Fitting a small helical binder to a DUF4019 domain

The target is a DUF4019 domain-containing protein from Alphaproteobacteria: MHRIATIIAAVALLAGCSMKADMDAGSKAIAAFHRDVDAGQYQKVWAESATDMKGSTPADRLAALLDAVHRKLGRFRSGSQVGFNDNVSGAGHTLSVTYEARYEKGAATEQFVFRMDGNRALLAGYHINSDALILG

The starting design is a minibinder of 92 residues: DNEVLKKKKQAFVAYFKESKEMAKDMVKIALPILDDEDKKEFKKLMHDFFNTFDNLMNELEKAKDEETLDKAIDEIFAHQKKAFLKLLSLAQ

This is the structural model for those sequences.
């Protein structure tokens, strides 16, 4: 009796542990993304992405976007996760991250969508807003 | 940047408040299962958990830079994990 009640309460606390793991996987994937873009490895970004990304975004289209980001903004310097949504449903498990980035030539707001696969975050969507992309 | 710090803090405050409410709801489900003696012990354990959680949330709100904010966030996650493991050990 007591053990069943303690297990019920523990289930709620387990959700926090899962969130931490998802956030850590997302952070690792974002770091790898910026490293690959800095290295010009745009095909690698696409090849390692989720089926969601591959179905919606051709490799050459993603590469063109990432090349423009790299040319116009320069190398990635630093950033911070400022928003997130971790969605677990019958349709699967996704993590959305709003990321404030500093590049050599300016700031950008990046939106990442990850398809969660165990402790891995696979890129499912990417958007970027920056004045430097428009003006420069 | 103060705007980046504010946005990040607001996101985690909202998440942890929601997490706390879920934990409180689960406590409500668990309590009818227990006899009166076990209810008293369980309530004390969970009140101590929520008190520490609230103190850690106050420290998160006080954070003035991202390093301090990240540390405060990690402390709340660590507290949840510690409480989870403690509850599992009591179930054993």

Every structure and every effect on binding here comes from computation, and none has been measured.

We begin with two replacements in the binder, glutamate in place of Asp38 and methionine in place of Gln80, and get a predicted gain. Both old side chains only graze the target. Now Glu38, in the binder's second helix, reaches target His2, while Met80, in the third, settles against target Gly16. Glycine leaves an open patch on a helix, which a flexible nonpolar chain may cover well. Either replacement could be responsible, and both enter the reference, our best design so far.

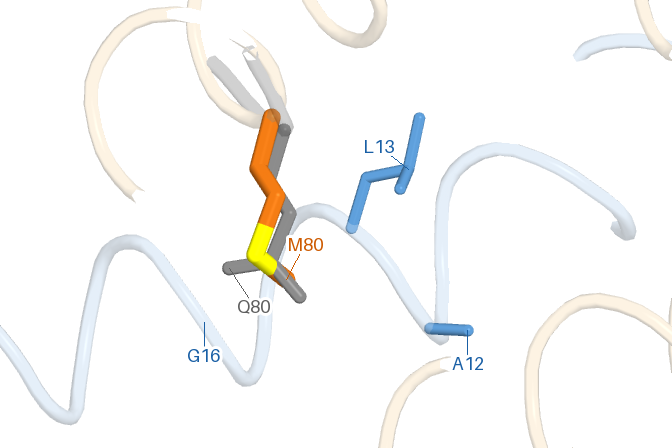
Methionine in place of binder Gln80, with the old side chain gray, the new one orange, and target Ala12, Leu13 and Gly16 blue. Only one of the repeated predictions is pictured each time, with dashes for its possible hydrogen bonds; the description keeps to bonds found in a majority of the models.

Proline in place of Lys8, with tyrosine in place of Phe77, brings a large predicted loss. In the reference, Lys8 rests on target Val82, and Phe77 on target Gly16, Met19 and Lys20. The candidate has no reliable pose, so we can only infer that proline disturbs the first helix, or that the added hydroxyl fits poorly. The reference stands.

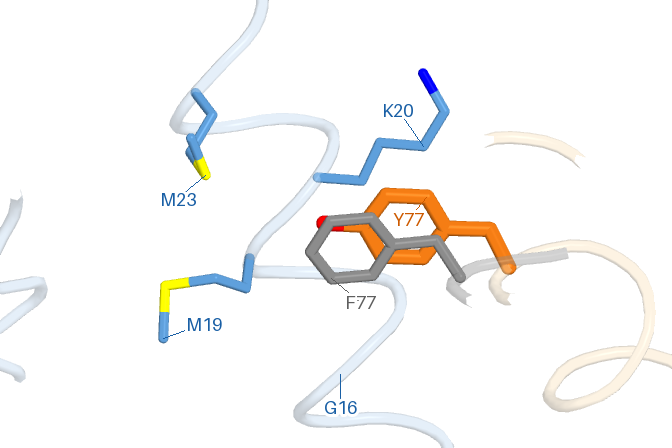
Tyrosine in place of binder Phe77, with target Gly16, Met19, Lys20 and Met23.

Next come glutamate in place of Lys8, leucine in place of Glu38 and glutamate in place of Lys81. The predicted loss is again large, and the binder cannot be placed with confidence. The original residues touch target Val82, His2 and Cys17, respectively. With two charges reversed and another removed, we cannot single out a cause, and we keep none of them.

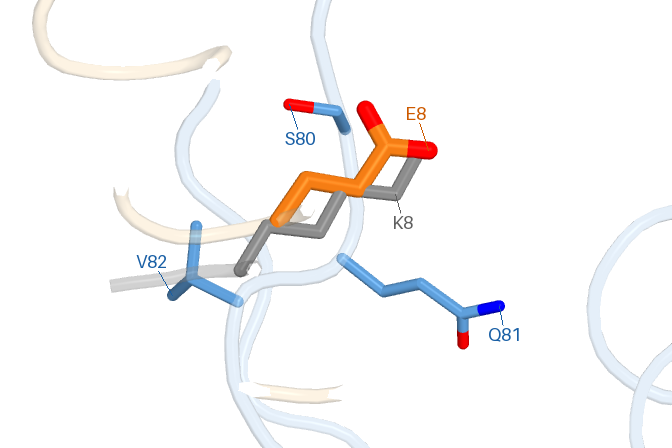
Glutamate in place of binder Lys8, with target Ser80, Gln81 and Val82.

With aspartate in place of Phe77 and tryptophan in place of Phe84, we see a large predicted loss and no dependable complex. Both phenylalanines lie along the target's helix, the binder's Phe84 against Ala10, Leu13 and Leu14. A short acid is probably a poor cover for that greasy surface, and tryptophan may be too bulky. We set the pair aside.

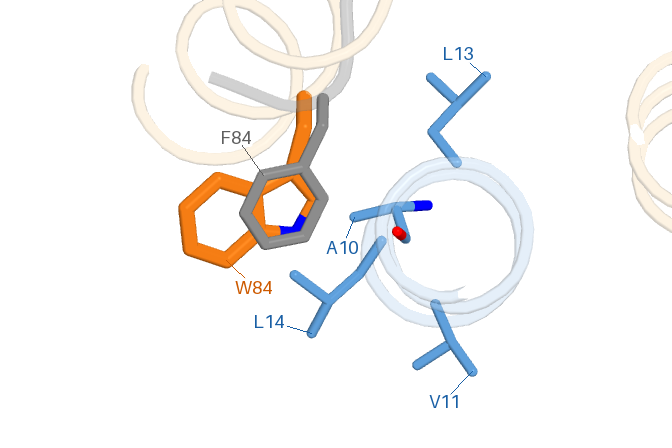
Tryptophan in place of binder Phe84, with target Ala10, Val11, Leu13 and Leu14.

Leucine in place of Ala30 and alanine in place of Glu38 give a predicted loss. Position 30 moves from target Ala5 and Ile8 to Thr6 and Ala10, and position 38 from target His2 to Arg3. The binder's Met22, Ile29 and Leu34 also lose contacts. This looks like a target helix pushed out of its seat, perhaps by the larger leucine, so we stay with the reference.

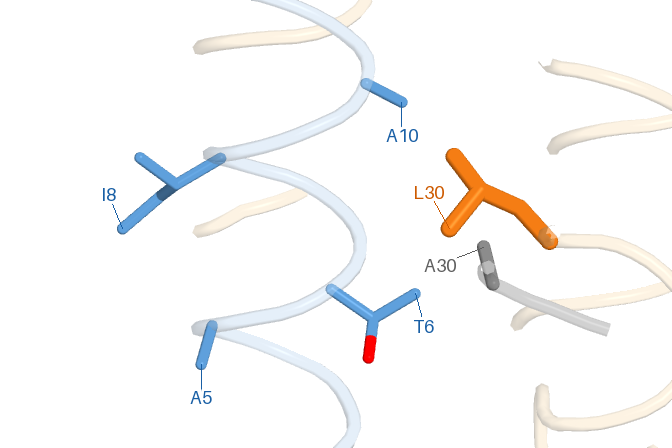
Leucine in place of binder Ala30, with target Ala5, Thr6, Ile8 and Ala10.

Now take threonine in place of Glu41, aspartate in place of Glu66 and glutamate in place of Phe77. The result is a large predicted loss, without a trustworthy pose. Glu41 has no steady partner in the reference, but Glu66 hydrogen-bonds to target Ser80, which a shorter acid might not reach. Losing the ring at binder position 77 is again a suspect. Nothing carries forward.

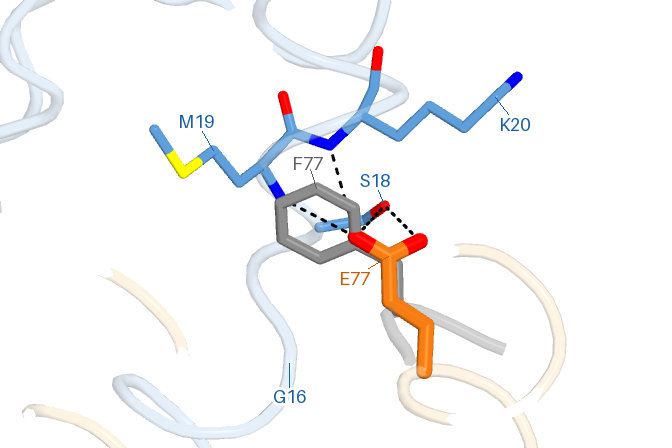
Glutamate in place of binder Phe77, with target Gly16, Ser18, Met19 and Lys20.

Leucine in place of Val4, serine in place of Tyr15 and leucine in place of Met22 also produce a large predicted loss, and are dropped. In the reference, Val4 meets target Glu100, Met22 meets target Ala12, and Tyr15 spans target Met19 and Phe84. The new pose is too uncertain to read, but serine could hardly bridge the target's helix and strand as that ring does.

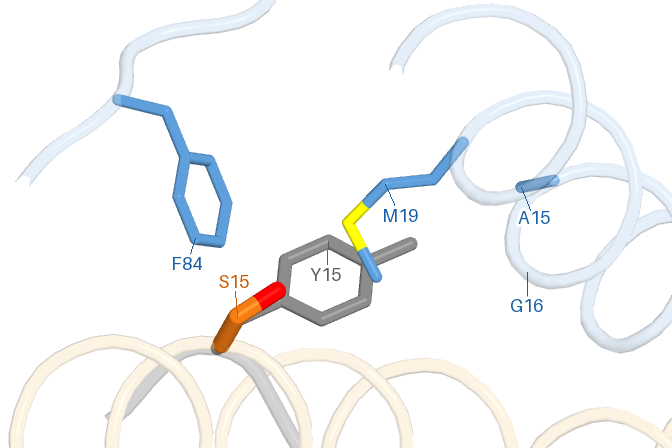
Serine in place of binder Tyr15, with target Ala15, Gly16, Met19 and Phe84.

The next candidate has glutamate in place of Lys8, threonine in place of Ala11 and tryptophan in place of Ile33. Its predicted loss is large, and we discard it. Ala11 only skims the target strand around Gly83, and Ile33 skims target Ile4 and Ile8. Larger residues might crowd those spots, but no convincing pose emerges, and the charge reversal at binder position 8 could equally be responsible.

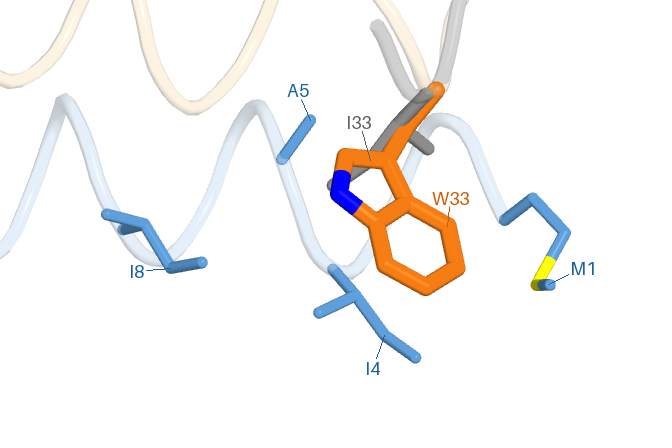
Tryptophan in place of binder Ile33, with target Met1, Ile4, Ala5 and Ile8.

Threonine in place of Val4, valine in place of Ala23 and leucine in place of Phe84 yield a predicted gain. Thr4 turns a simple contact with target Glu100 into a hydrogen bond. Val23 packs against target Ala12 and Leu13, where alanine scarcely reached. Leu84 keeps target Ala10, Leu13 and Leu14 and adds Cys17. Elsewhere, binder Asp1 gains a salt bridge to target Arg102, while Leu87 and Ala91 release target Thr6. The fit seems closer overall, and all three replacements join the reference.

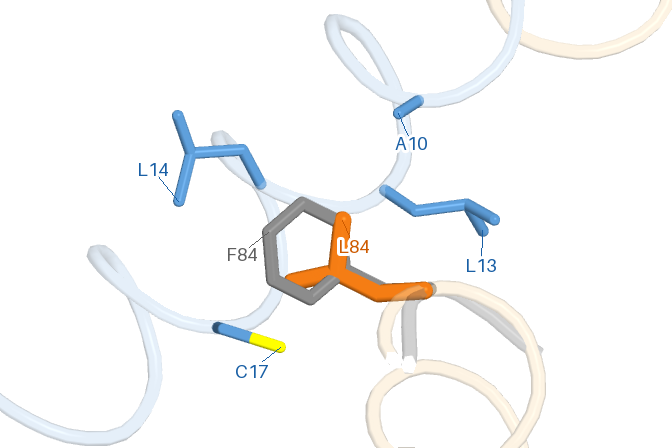
Leucine in place of binder Phe84, with target Ala10, Leu13, Leu14 and Cys17.

From there, phenylalanine in place of Met22 and lysine in place of Leu34 make another predicted gain. Phe22 stays on target Ala12, while Lys34 gives up the leucine's contacts with target Met1, His2 and Ala5. Binder Ala11, Met26 and Phe42 pick up contacts with target Phe84, Ala12 and Ala5, respectively, but others go, including the Asp1 salt bridge. These trades do not clearly explain the gain. This becomes the reference.

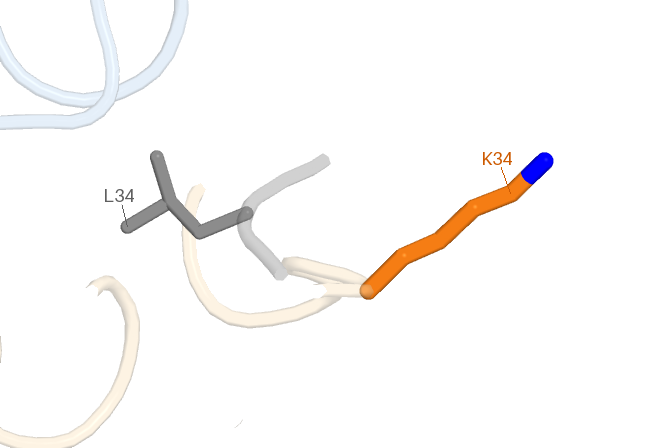
Lysine in place of binder Leu34, with the old binder laid onto the new pose and no target residue close enough to draw.

A candidate with valine in place of Lys7 and glutamate in place of Phe77 suffers a large predicted loss and has no credible pose. Lys7 normally leans on target Val82 and forms a salt bridge with target Glu100, and valine cannot supply that charge. Phe77 covers target Met19 and Lys20. Glutamate might seem a natural partner for that lysine, yet no candidate with an acid here holds up. We keep the reference.

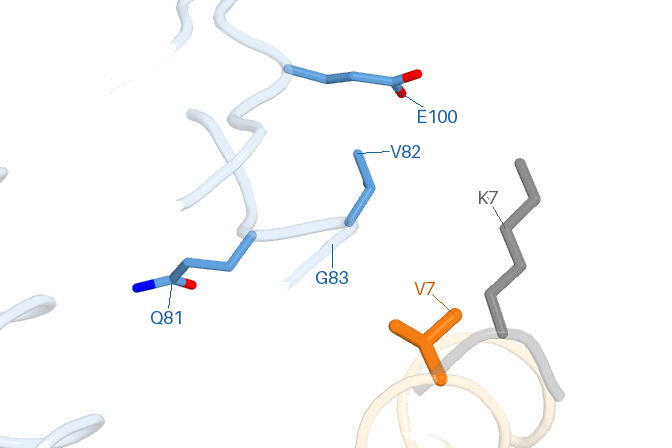
Valine in place of binder Lys7, with target Gln81, Val82, Gly83 and Glu100.

We also try proline in place of Lys8, alanine in place of Glu38 and glycine in place of Lys81, and meet a large predicted loss. The old side chains touch target Val82, His2 and, faintly, Cys17. The new complex is unresolved, but proline and glycine both tend to destabilize helices, so the binder's own structure may suffer. These are left behind.

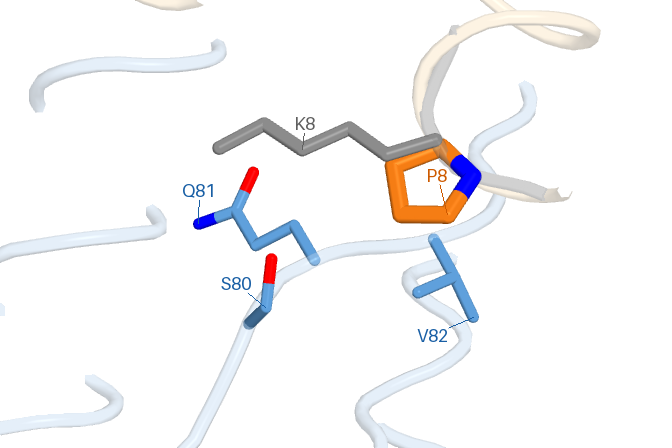
Proline in place of binder Lys8, with the candidate laid onto the earlier design's pose beside target Ser80, Gln81 and Val82.

Histidine in place of Ser19, tyrosine in place of Phe49 and glutamate in place of Lys81 deliver a predicted gain. His19 brushes target Ala12, Leu13 and Gly16, where serine had no steady contact. Tyr49 keeps a ring on target Leu13, binder Val23 regains that same leucine, and Glu81 sits more firmly on target Cys17 than lysine did. We adopt all three. Glu81 also appeared in an earlier large loss, which now seems more likely due to its companions.

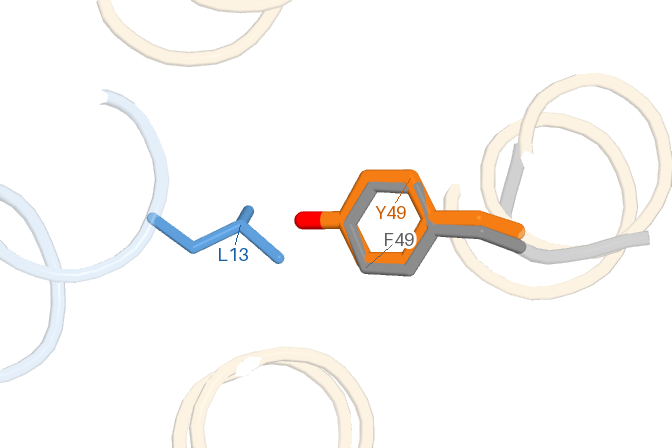
Tyrosine in place of binder Phe49, with target Leu13.

Against this new reference, serine in place of Met26 and leucine in place of Ile33 show a predicted loss. Met26 lies across target Ile8 and Ala12, which serine hardly reaches. Ile33, in a binder loop, has come to rest on target His2 and Ala5, and leucine holds neither. Binder Leu84 also loses target Leu13 and Cys17. Thinner nonpolar packing is the likely cost, and we keep neither replacement.

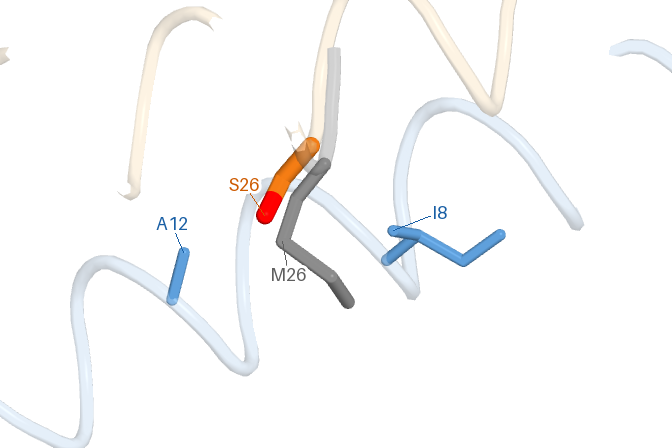
Serine in place of binder Met26, with target Ile8 and Ala12.

Phenylalanine in place of Tyr15 and valine in place of Ile33 look conservative, yet come out as a predicted loss. Phe15 still spans target Met19 and Phe84, but Val33 loses its hold, and binder Glu41 and Leu90 slip off target Met1. That points toward the shortened loop residue, though the missing hydroxyl may matter too. The reference is unchanged.

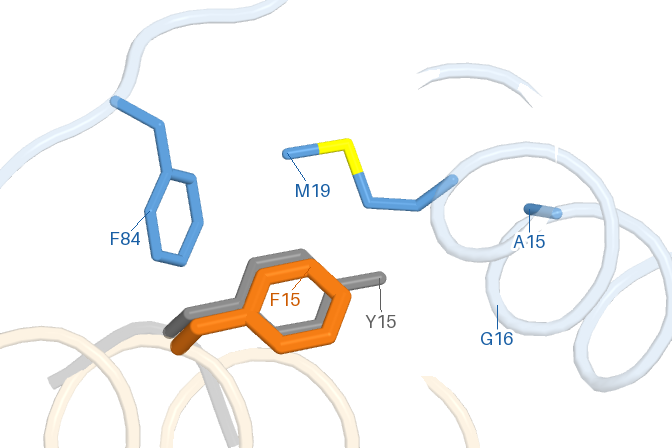
Phenylalanine in place of binder Tyr15, with target Ala15, Gly16, Met19 and Phe84.

Consider arginine in place of Lys9, serine in place of Met26 and aspartate in place of Ser89, another predicted loss. Binder positions 9 and 89 have no steady target contact before or after. Ser26 retains target Ile8 but loses Ala12, and binder Leu84 again leaves target Cys17. This strengthens the case for a long nonpolar residue at position 26, and we pass on the candidate.

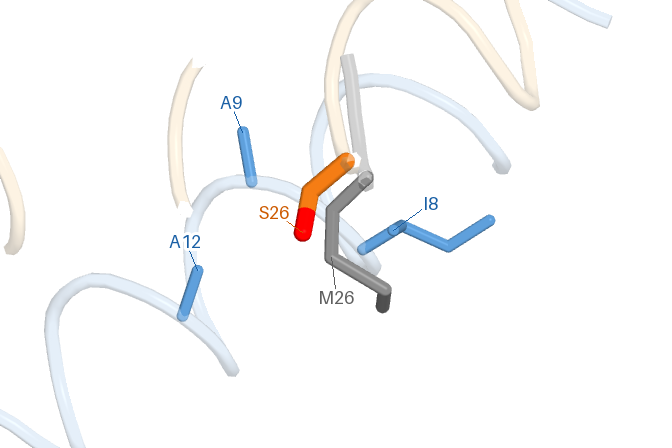
Serine in place of binder Met26, with target Ile8, Ala9 and Ala12.

For methionine in place of Phe12, leucine in place of Phe42 and phenylalanine in place of Leu87, the predicted loss is large. Met12 still touches target Met23 and Phe84, and Phe87 keeps target Thr6, Ala9, Ala10 and Leu13. Leu42, however, loses target Ala9 and nearly loses Ala5. A gap over those alanines may contribute, but the contacts do not fully explain so large a drop. We retain the reference.

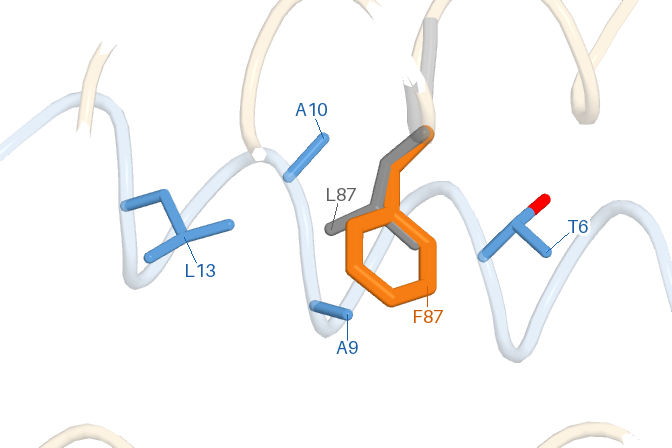
Phenylalanine in place of binder Leu87, with target Thr6, Ala9, Ala10 and Leu13.

Arginine in place of Lys8 and isoleucine in place of Ala83 lead to a predicted loss. Both improve on faint contacts: Arg8 hydrogen-bonds to the backbone of target Gln81, and Ile83 packs against target Leu13. But binder Glu66 loses its hydrogen bond to target Ser80. New contacts may come at the expense of existing ones, and this pair is not kept.

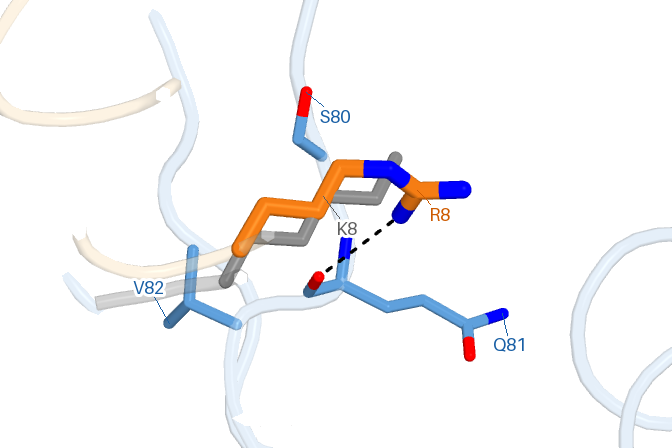
Arginine in place of binder Lys8, with target Ser80, Gln81 and Val82.

With arginine in place of Lys7 and lysine in place of Ala91, we get a predicted loss. Arg7 preserves the contact with target Val82 and the salt bridge to Glu100, although binder Thr4 loses its bond to that glutamate. Lys91 gives up alanine's packing on target Thr6 and its backbone hydrogen bond with target Arg3. Those losses seem to outweigh a new bond from binder Glu38 to target His2, and the reference holds.

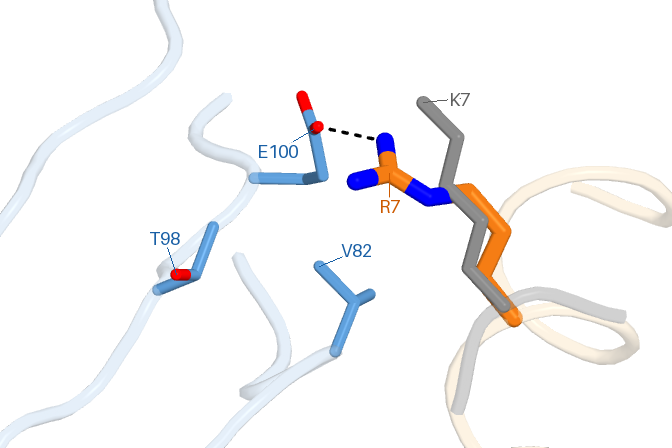
Arginine in place of binder Lys7, with target Val82, Thr98 and Glu100.

The best design overall is therefore the candidate that introduced His19, Tyr49 and Glu81. It also carries Thr4, Phe22, Val23, Lys34, Glu38, Met80 and Leu84, and represents a large predicted gain over the start, with a confidently modelled interface.

Its sequence is: DNETLKKKKQAFVAYFKEHKEFVKDMVKIALPIKDDEEKKEFKKLMHDYFNTFDNLMNELEKAKDEETLDKAIDEIFAHMEKALLKLLSLAQ

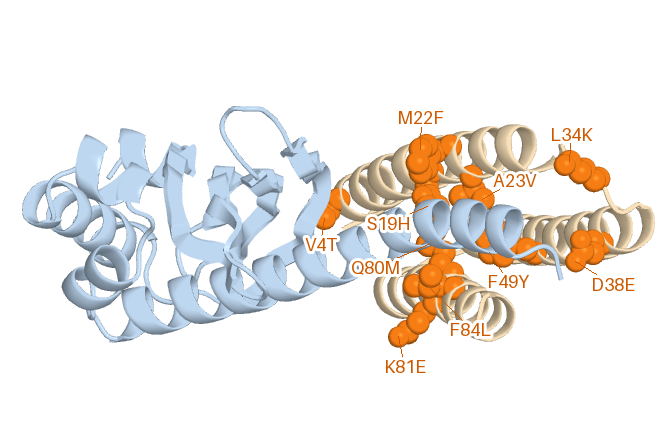
The whole final complex, with the target pale blue, the binder pale orange and the side chains that differ from the start as orange spheres.

So what does this target want? Remembering that no replacement was tested alone, the predictions favor a fitted, largely nonpolar cradle for the target helix from Ala5 to Lys20. The binder supplies rings at positions 22, 42, 49 and 77, methionines at 26 and 80, valine at 23 and leucines at 84 and 87. Near the start of the target chain, small alanines at binder positions 30 and 91, isoleucine at 33 and glutamate at 38 are preferred.

On the target's strands, the predictions favor the binder's Phe12 and Tyr15 over target Phe84, its Thr4 and Lys7 paired with target Glu100, and its Glu66 reaching target Ser80. In the binder, they argue against proline or glutamate at position 8, acids at 77, shrinking the side chains at 15, 26, 33 or 42, and adding bulk at 30 or 91.